# Reading a minibinder interface on methionine synthase

The binder covers a mostly helical surface of methionine synthase from Eubacteriales, where hydrophobic side chains lie among acidic ones and a neighboring loop presents a phenylalanine. The design is a 70-residue minibinder that meets this surface with two helices. However plausible they look, all the structures and binding effects here are computed, not measured.

Target sequence, possibly a single domain of the enzyme: MSEKLTNAMAELDEDLVFSTVKELQESGTPALEIIAALQKGMDIIGERFEAKDYFLSELILSGDVFSSAVALLGDSFSADTPKLGTVVMGTVKDDIHNIGKDIVVSLLSCNGFKVVDVGIDAPAEKFIEAINRHNPQVIGMSCLLTSCFDSMKNIIEEIDKAGLREGRKILIGGGTITGTVSEYVKADAYTNSAQQAVPLCKKLMNIA

Starting binder: SRYAGMSPEEKARERANLTERFHGMLMSVIMRFYRKVASGEHISEEIFRNFLSTLRIIIEEGEEVLEEVQ

In silico complex, binder last:
């Protein structure tokens, strides 16, 4: 496995990342091996972020660089990249706050999840359509406005009424989210910290 | 805060370093997007929205961090 590629990724040296991916392709290195080296670089970046050596912006940039590098391998490899699981994410109806959701989407994508973002102000129908199309293990809902907790509850009820909750877990998040809110809307887990989305999704999917 | 205890001169130096660092990240995102355009790659709404979202995160954190060093 290429230490050169891993280190270039960890340093966010994107020109070196892209040139090294091309070199490895030309030398016949399997695409899954190239992706594994990139993922190791992402793991190092995550460690540097936790150590406060990297800012959140560097963590987010790393996801963009990683996705661009994987795209060099072709569309079929992007679609066929092994994923830990699928997460549908959205900000609930009547809430247009997107920054916390976008951070969570980026963190999950950087950590090997397939993320289907249904956007902001998302009604139950958007979540249901995404569930049917993508068969996610986790359904994530962001909510910042306390006035939107009933919207969140209604979305969860509509998912359950459609028969789509079985075999899936509901994670809710946002700065105003508490255990009491989680019980009220009948979520399976909650967080008020974007950084907890990754370990919580792993736990909900029974991944170590 | 992580900047408490710095002298005014140390803070000024840190602000300059942070400015370069965040400027570098913004330029990285911008240049990569324009390379996609120049290559003739199809720019879907999703690609463009991700570009805008990434810029927004970097800008907002940069502003916040520079204010903390004051």
């Amino acid at each position: 496995m290429s230490e050169k590629l891993t280190n270039a990724m960890a340093e966010l040296d994107e020109d070196l990342v892209f040139s090294t991916v091309k070199e490895l392709q030309e030398s016949g290195t399997p695409a899954l091996e190239i992706i594994a080296a990139l993922q190791k670089g992402m793991d190092i970046i995550g460690e540097r972020f936790e150590a406060k050596d990297y800012f959140l912006s560097e963590l987010i940039l790393s996801g963009d660089v990683f996705s661009s590098a994987v795209a060099l391998l072709g569309d079929s490899f992007s679609a066929d990249t092994p994923k830990l699981g699928t997460v549908v994410m959205g900000t609930v109806k009547d809430d247009i706050h997107n920054i916390g959701k976008d951070i969570v989407v980026s963190l999950l994508s950087c950590n090997g999840f397939k993320v289907v973002d249904v956007g902001i102000d998302a009604p139950a129908e958007k979540f249901i359509e995404a569930i049917n199309r993508h068969n996610p293990q986790v359904i994530g809902m962001s909510c910042l406005l306390t006035s939107c907790f009933d919207s969140m509850k209604n979305i969860i009820e509509e998912i359950d009424k459609a028969g789509l909750r079985e075999g899936r877990k509901i994670l809710i998040g946002g700065g105003t989210i508490t255990g009491t809110v989680s019980e009220y809307v009948k979520a399976d887990a909650y967080t008020n910290s974007a950084q907890q989305a990754v370990p919580l999704c792993k736990k909900l999917m029974n991944i170590a | 805060s992580r900047y408490a205890g710095m002298s005014p001169e140390e803070k000024a130096r840190e602000r300059a370093n942070l400015t370069e660092r965040f400027h570098g990240m913004l330029m990285s995102v911008i240049m990569r997007f324009y390379r996609k355009v120049a290559s003739g790659e199809h720019i879907s709404e999703e690609i463009f929205r991700n570009f805008l979202s990434t810029l927004r995160i970097i800008i907002e954190e940069g502003e916040e961090v520079l204010e903390e060093v004051q």

Each mutant is built on and compared with the baseline, the best design so far. Residues belong to the binder unless labeled as the target's.

## 1. Arg2Leu + Met25Val + Ser28Gly + Ile57Met

Loop residue Arg2 grazes target Lys52 and Phe55. On helix 1, Met25 lies against target Ser57, Glu58 and Leu61, and Ser28 hydrogen-bonds to target Glu14. On helix 2, Ile57 contacts target Ile60 and Ile103.

The mutant ranks far worse and cannot be placed reliably on the target. Glycine may loosen the helix and valine may reach too little, but no single substitution can be blamed.

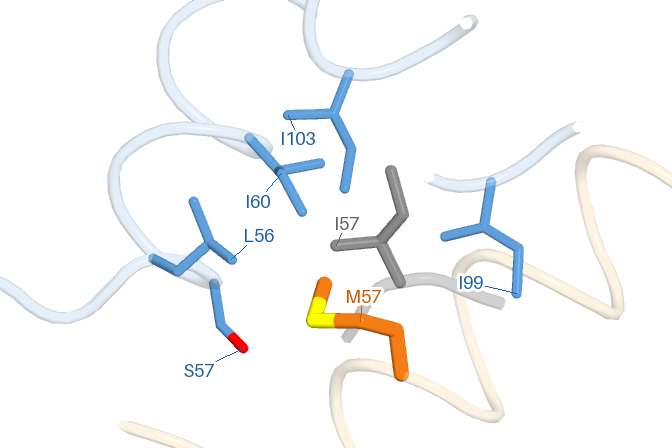
Ile57Met near target Leu56, Ser57, Ile60, Ile99 and Ile103, with the old side chain gray, the new one orange and target residues blue. Only one of the repeated predictions is pictured each time, with dashes for its possible hydrogen bonds; a bond that most other predictions lack is treated as absent in the text.

## 2. Glu61Leu

Glu61, on helix 2, rests against target Phe55 and Leu56. It hydrogen-bonds to the backbone of target Leu56 and Ser57, and to that serine's side chain.

Leucine is predicted to impair binding severely, and no dependable pose emerges. The carboxylate probably anchors the helix through hydrogen bonds that a hydrocarbon side chain cannot make.

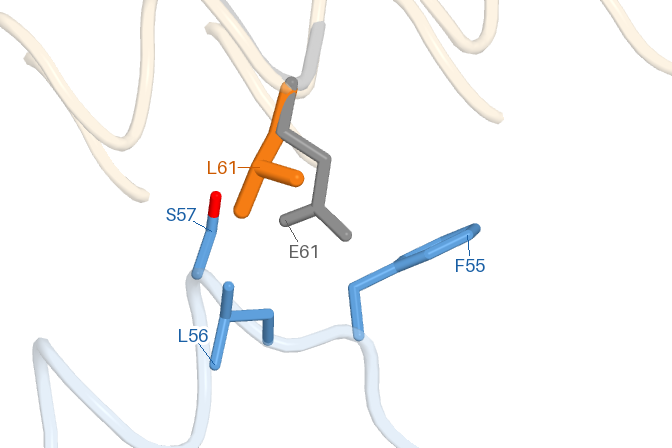
Glu61Leu laid onto the earlier design's pose, beside target Phe55, Leu56 and Ser57.

## 3. Asn50His

Asn50 sits on helix 2 without any lasting contact with the target.

This mutant scores above the baseline and replaces it. His50 lies against target Asp64 and hydrogen-bonds to it, so the larger ring seems to bridge a gap that asparagine leaves open.

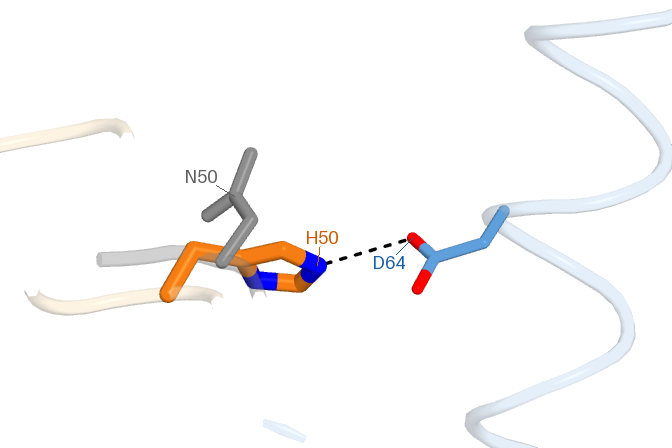
Asn50His with target Asp64.

## 4. Ile57Met

In the His50 baseline, Ile57 nestles against target Leu56 and Ile60.

On its own, methionine is expected to hurt. It keeps both contacts and adds target Ser57, but Thr54 loses touch with target Ile60. The contacts alone do not explain the decline.

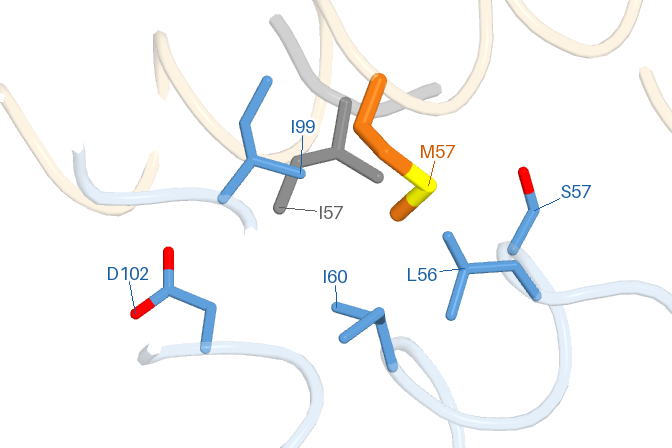
Ile57Met among target Leu56, Ser57, Ile60, Ile99 and Asp102.

## 5. Phe22Tyr

Phe22, on helix 1, meets the ring of target Phe55.

The tyrosine mutant ranks far below the baseline, with its position on the target uncertain. Only a hydroxyl is added, which suggests that this spot has little room or no polar partner for it.

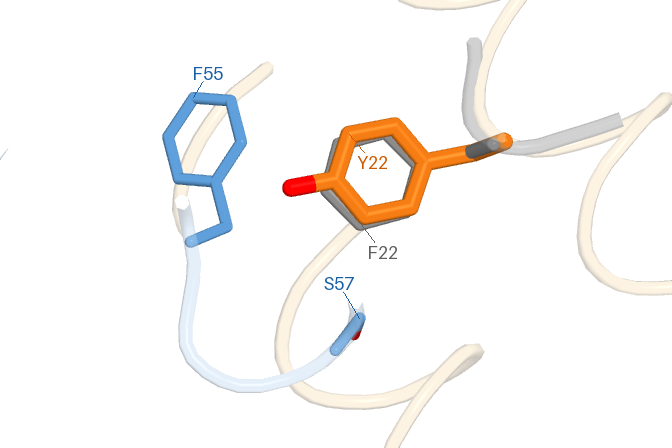
Phe22Tyr laid onto the earlier design's pose, near target Phe55 and Ser57.

## 6. Met25Asn

Met25 stretches across target Ser57, Glu58 and Leu61.

With asparagine, the design is predicted to bind more weakly. Asn25 hydrogen-bonds to target Glu58 and still touches Leu61, but lets go of Ser57. Elsewhere, Val29 reaches target Leu61 and Ile57 reaches target Ser57. A polar amide is probably a poorer cover for the target's leucine, even with a hydrogen bond in return.

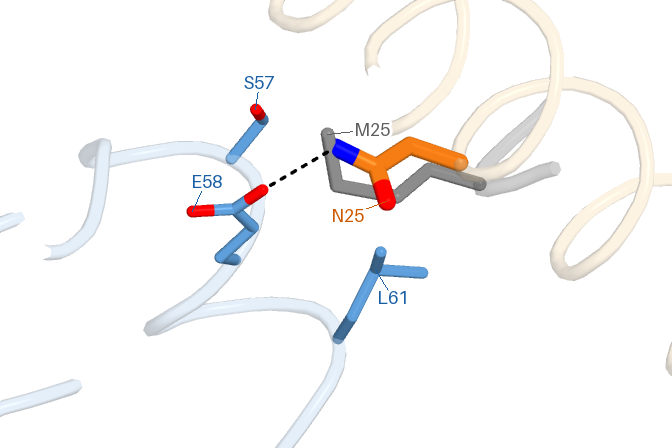
Met25Asn beside target Ser57, Glu58 and Leu61.

## 7. Ile58Lys

Ile58, on helix 2, leans on target Ser57.

Lysine scores far below the baseline and leaves no trustworthy model of the complex. A long, charged side chain may be hard to accommodate where a compact hydrophobic one sits.

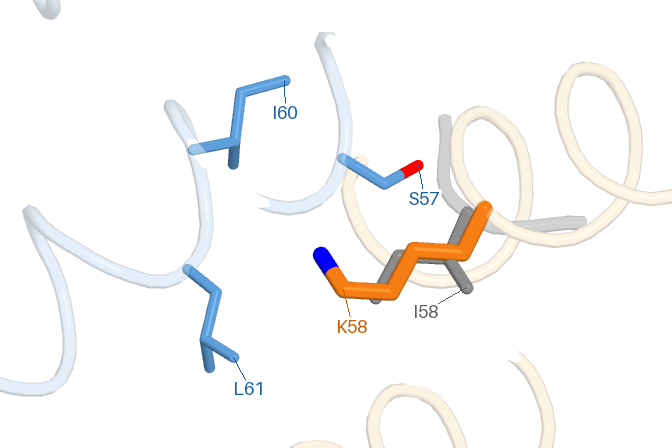
Ile58Lys near target Ser57, Ile60 and Leu61.

## 8. Arg21Gly

From helix 1, Arg21 runs along target Phe55 and forms a salt bridge with target Glu58.

Predicted binding is much weaker. Gly21 makes no sustained target contact, so both the packing and the charge pair disappear. Glycine's flexibility may also destabilize the helix.

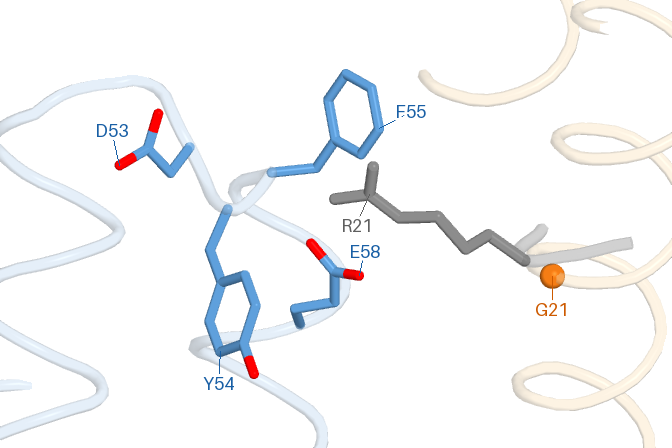
Arg21Gly with target Asp53, Tyr54, Phe55 and Glu58.

## 9. Ile57Lys

Ile57 again starts in contact with target Leu56 and Ile60.

The mutant ranks about level with the baseline, which stays in place. Lys57 keeps target Ile60, gives up Leu56 and forms a salt bridge with target Asp102. Ser28 picks up target Leu61, while Thr54 loses target Ile60. The charge pair plausibly offsets the lost packing, a compensation unavailable to methionine.

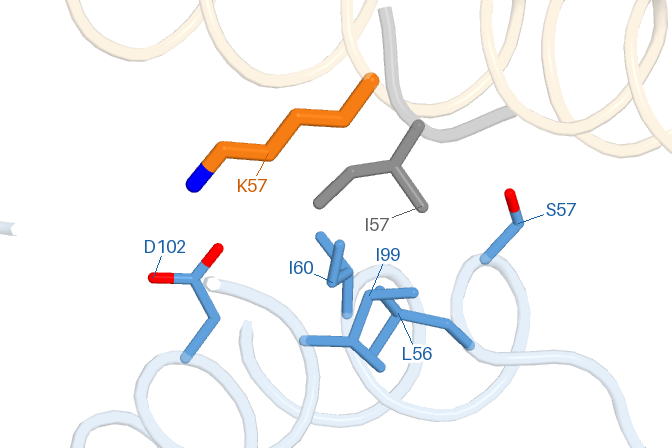
Ile57Lys among target Leu56, Ser57, Ile60, Ile99 and Asp102.

## 10. Arg21Ser

This substitution also replaces the arginine that spans target Phe55 and Glu58.

Serine is expected to hurt binding, though less than glycine. Ser21 only brushes target Glu58. Together, the two mutants suggest that this position needs arginine's reach and charge, with glycine perhaps paying extra in helix stability.

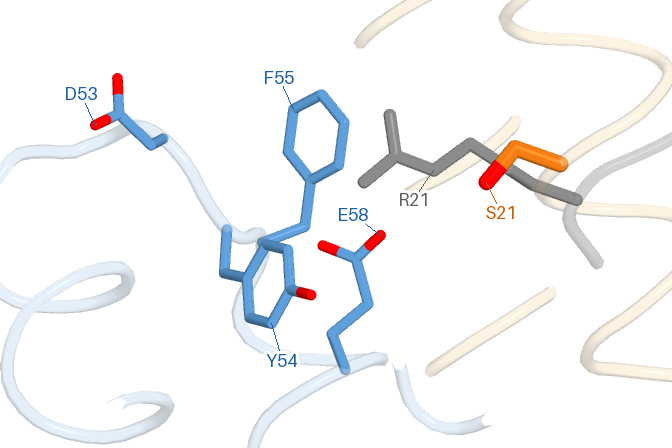
Arg21Ser with target Asp53, Tyr54, Phe55 and Glu58.

## 11. Phe22Ile

Here Phe22, the aromatic partner of target Phe55, becomes a branched aliphatic residue.

The result ranks worse. Ile22 has no consistent target contact, and on the other helix Thr54 loses target Ile60 and Ile58 loses target Ser57. Isoleucine appears too short to stand in for the ring.

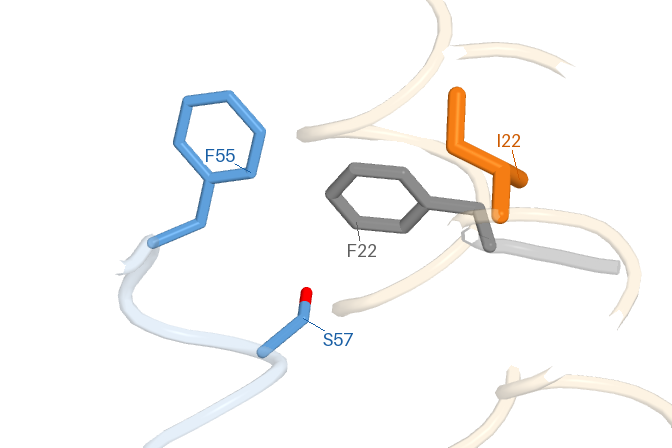
Phe22Ile near target Phe55 and Ser57.

## 12. Arg2Gln + Met25Leu + Ser28Met + Met31Arg

In the current baseline, Arg2 hydrogen-bonds to the backbone of target Lys52. Met25 covers target Ser57, Glu58 and Leu61, and Ser28 hydrogen-bonds to target Glu14. Met31, also on helix 1, has no regular target partner.

The combination is predicted to bind more tightly, and all four substitutions carry forward. Leu25 contacts target Glu58 and Leu61, and Met28 trades the hydrogen bond for contact with that same leucine. Gln2 merely skims target Lys52, and Arg31 finds no stable partner.

Nearby, Val29 gains target Leu61, while Arg32 settles against target Glu14 and hydrogen-bonds to the backbone of target Asp64. Thr54 loses target Ile60, and Ile58 eases away from target Ser57. Better hydrophobic cover of target Leu61 is a reasonable explanation, but none of these substitutions is tested alone.

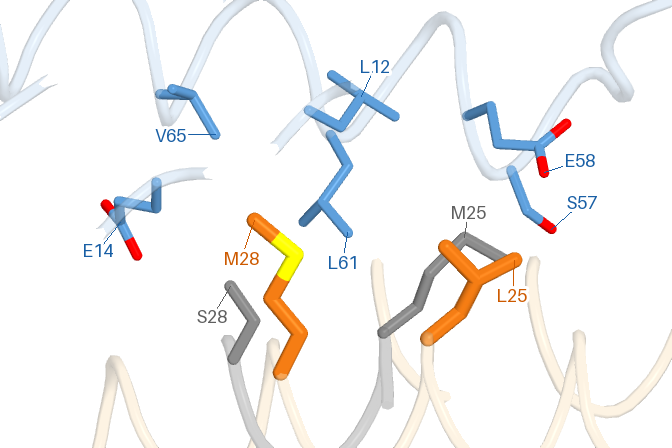
Met25Leu and Ser28Met with target Leu12, Glu14, Ser57, Glu58, Leu61 and Val65.

## 13. Ile58Tyr

Ile58 now has only a glancing contact with target Ser57.

Tyrosine is predicted to impair binding greatly. Tyr58 does touch target Ser57 and Ile60, and hydrogen-bonds to the backbone of target Ser57 and Leu61. However, Val29 loses target Leu61 and Ile57 loses target Leu56. As with lysine, the longer side chain may disrupt the surrounding fit, whatever contacts it makes itself.

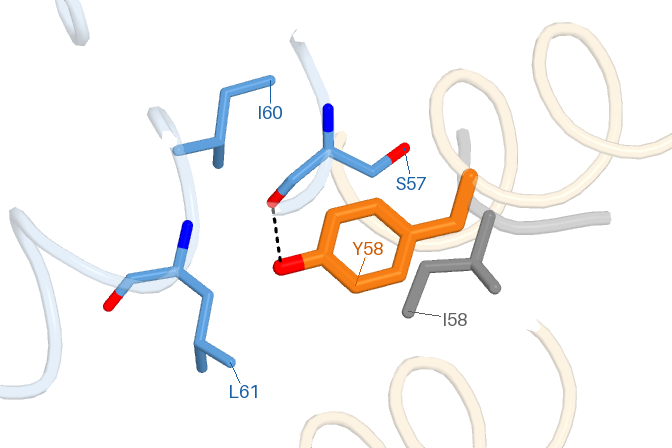
Ile58Tyr beside target Ser57, Ile60 and Leu61.

## 14. Phe22Leu

Phe22 still sits against target Phe55 in this baseline.

The leucine mutant scores far lower. Yet Leu22 retains the contact, Thr54 gains target Leu61, and Ile57 and Ile58 both gain target Ser57, so the contacts do not account for the drop. Taken with tyrosine and isoleucine, it points to a preference for phenylalanine's flat, nonpolar ring.

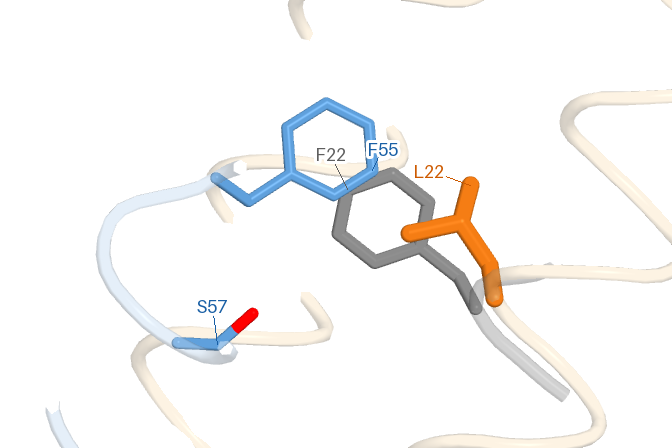
Phe22Leu near target Phe55 and Ser57.

## 15. Val29Ala

Val29, on helix 1, presses against target Leu61.

Alanine is expected to help, and this mutant becomes the baseline. Ala29 scarcely reaches target Leu61, but Thr54 now contacts it from helix 2. The smaller side chain may let the helices settle differently around the leucine, and alanine also favors helices more than valine does.

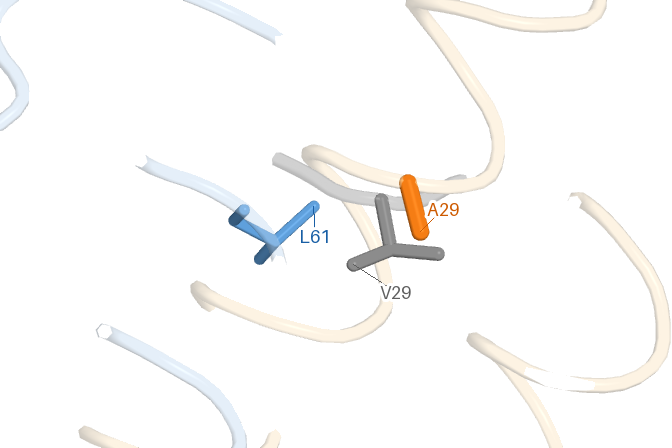
Val29Ala with target Leu61.

## What the predictions favor on this target

The best design is mutant 15, carrying Arg2Gln + Met25Leu + Ser28Met + Val29Ala + Met31Arg + Asn50His. It ranks far better than the start, and its interface is predicted with confidence.

Final binder: SQYAGMSPEEKARERANLTERFHGLLMMAIRRFYRKVASGEHISEEIFRHFLSTLRIIIEEGEEVLEEVQ

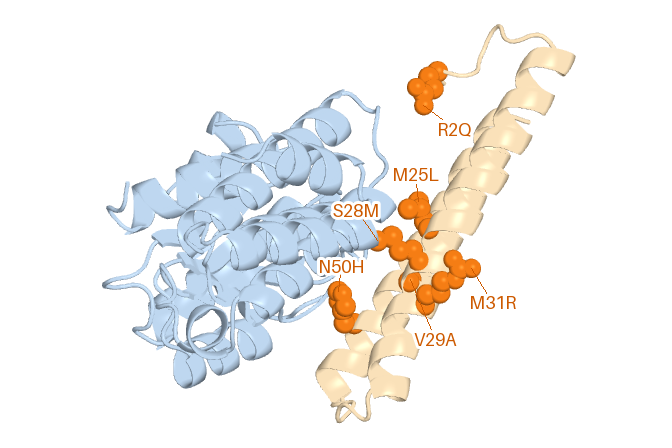
The whole final complex, with the target pale blue, the binder pale orange and side chains that differ from the start as orange spheres.

Around target Phe55, the predictions favor phenylalanine at binder position 22, alongside Leu18 and Val65, which are never varied. They also favor Arg21, which lies along that ring while pairing with target Glu58, and Glu61, which hydrogen-bonds to target Leu56 and Ser57.

Target Leu61 appears to suit hydrophobic cover from position 25, with a small residue at 29 and Thr54 close by. The acidic patch suits hydrogen-bond donors and positive charge. His50 engages target Asp64, while the unvaried Arg32 pairs with target Glu14 and the unvaried Arg35 with target Glu14 and Asp15. At position 57, isoleucine and lysine fare about equally.

The predictions argue against shortening Arg21, making Glu61 hydrophobic, replacing Phe22 even with close relatives, or using asparagine at 25 or methionine at 57. Position 58 does best with its compact isoleucine, and long or bulky replacements are disfavored even when they add contacts.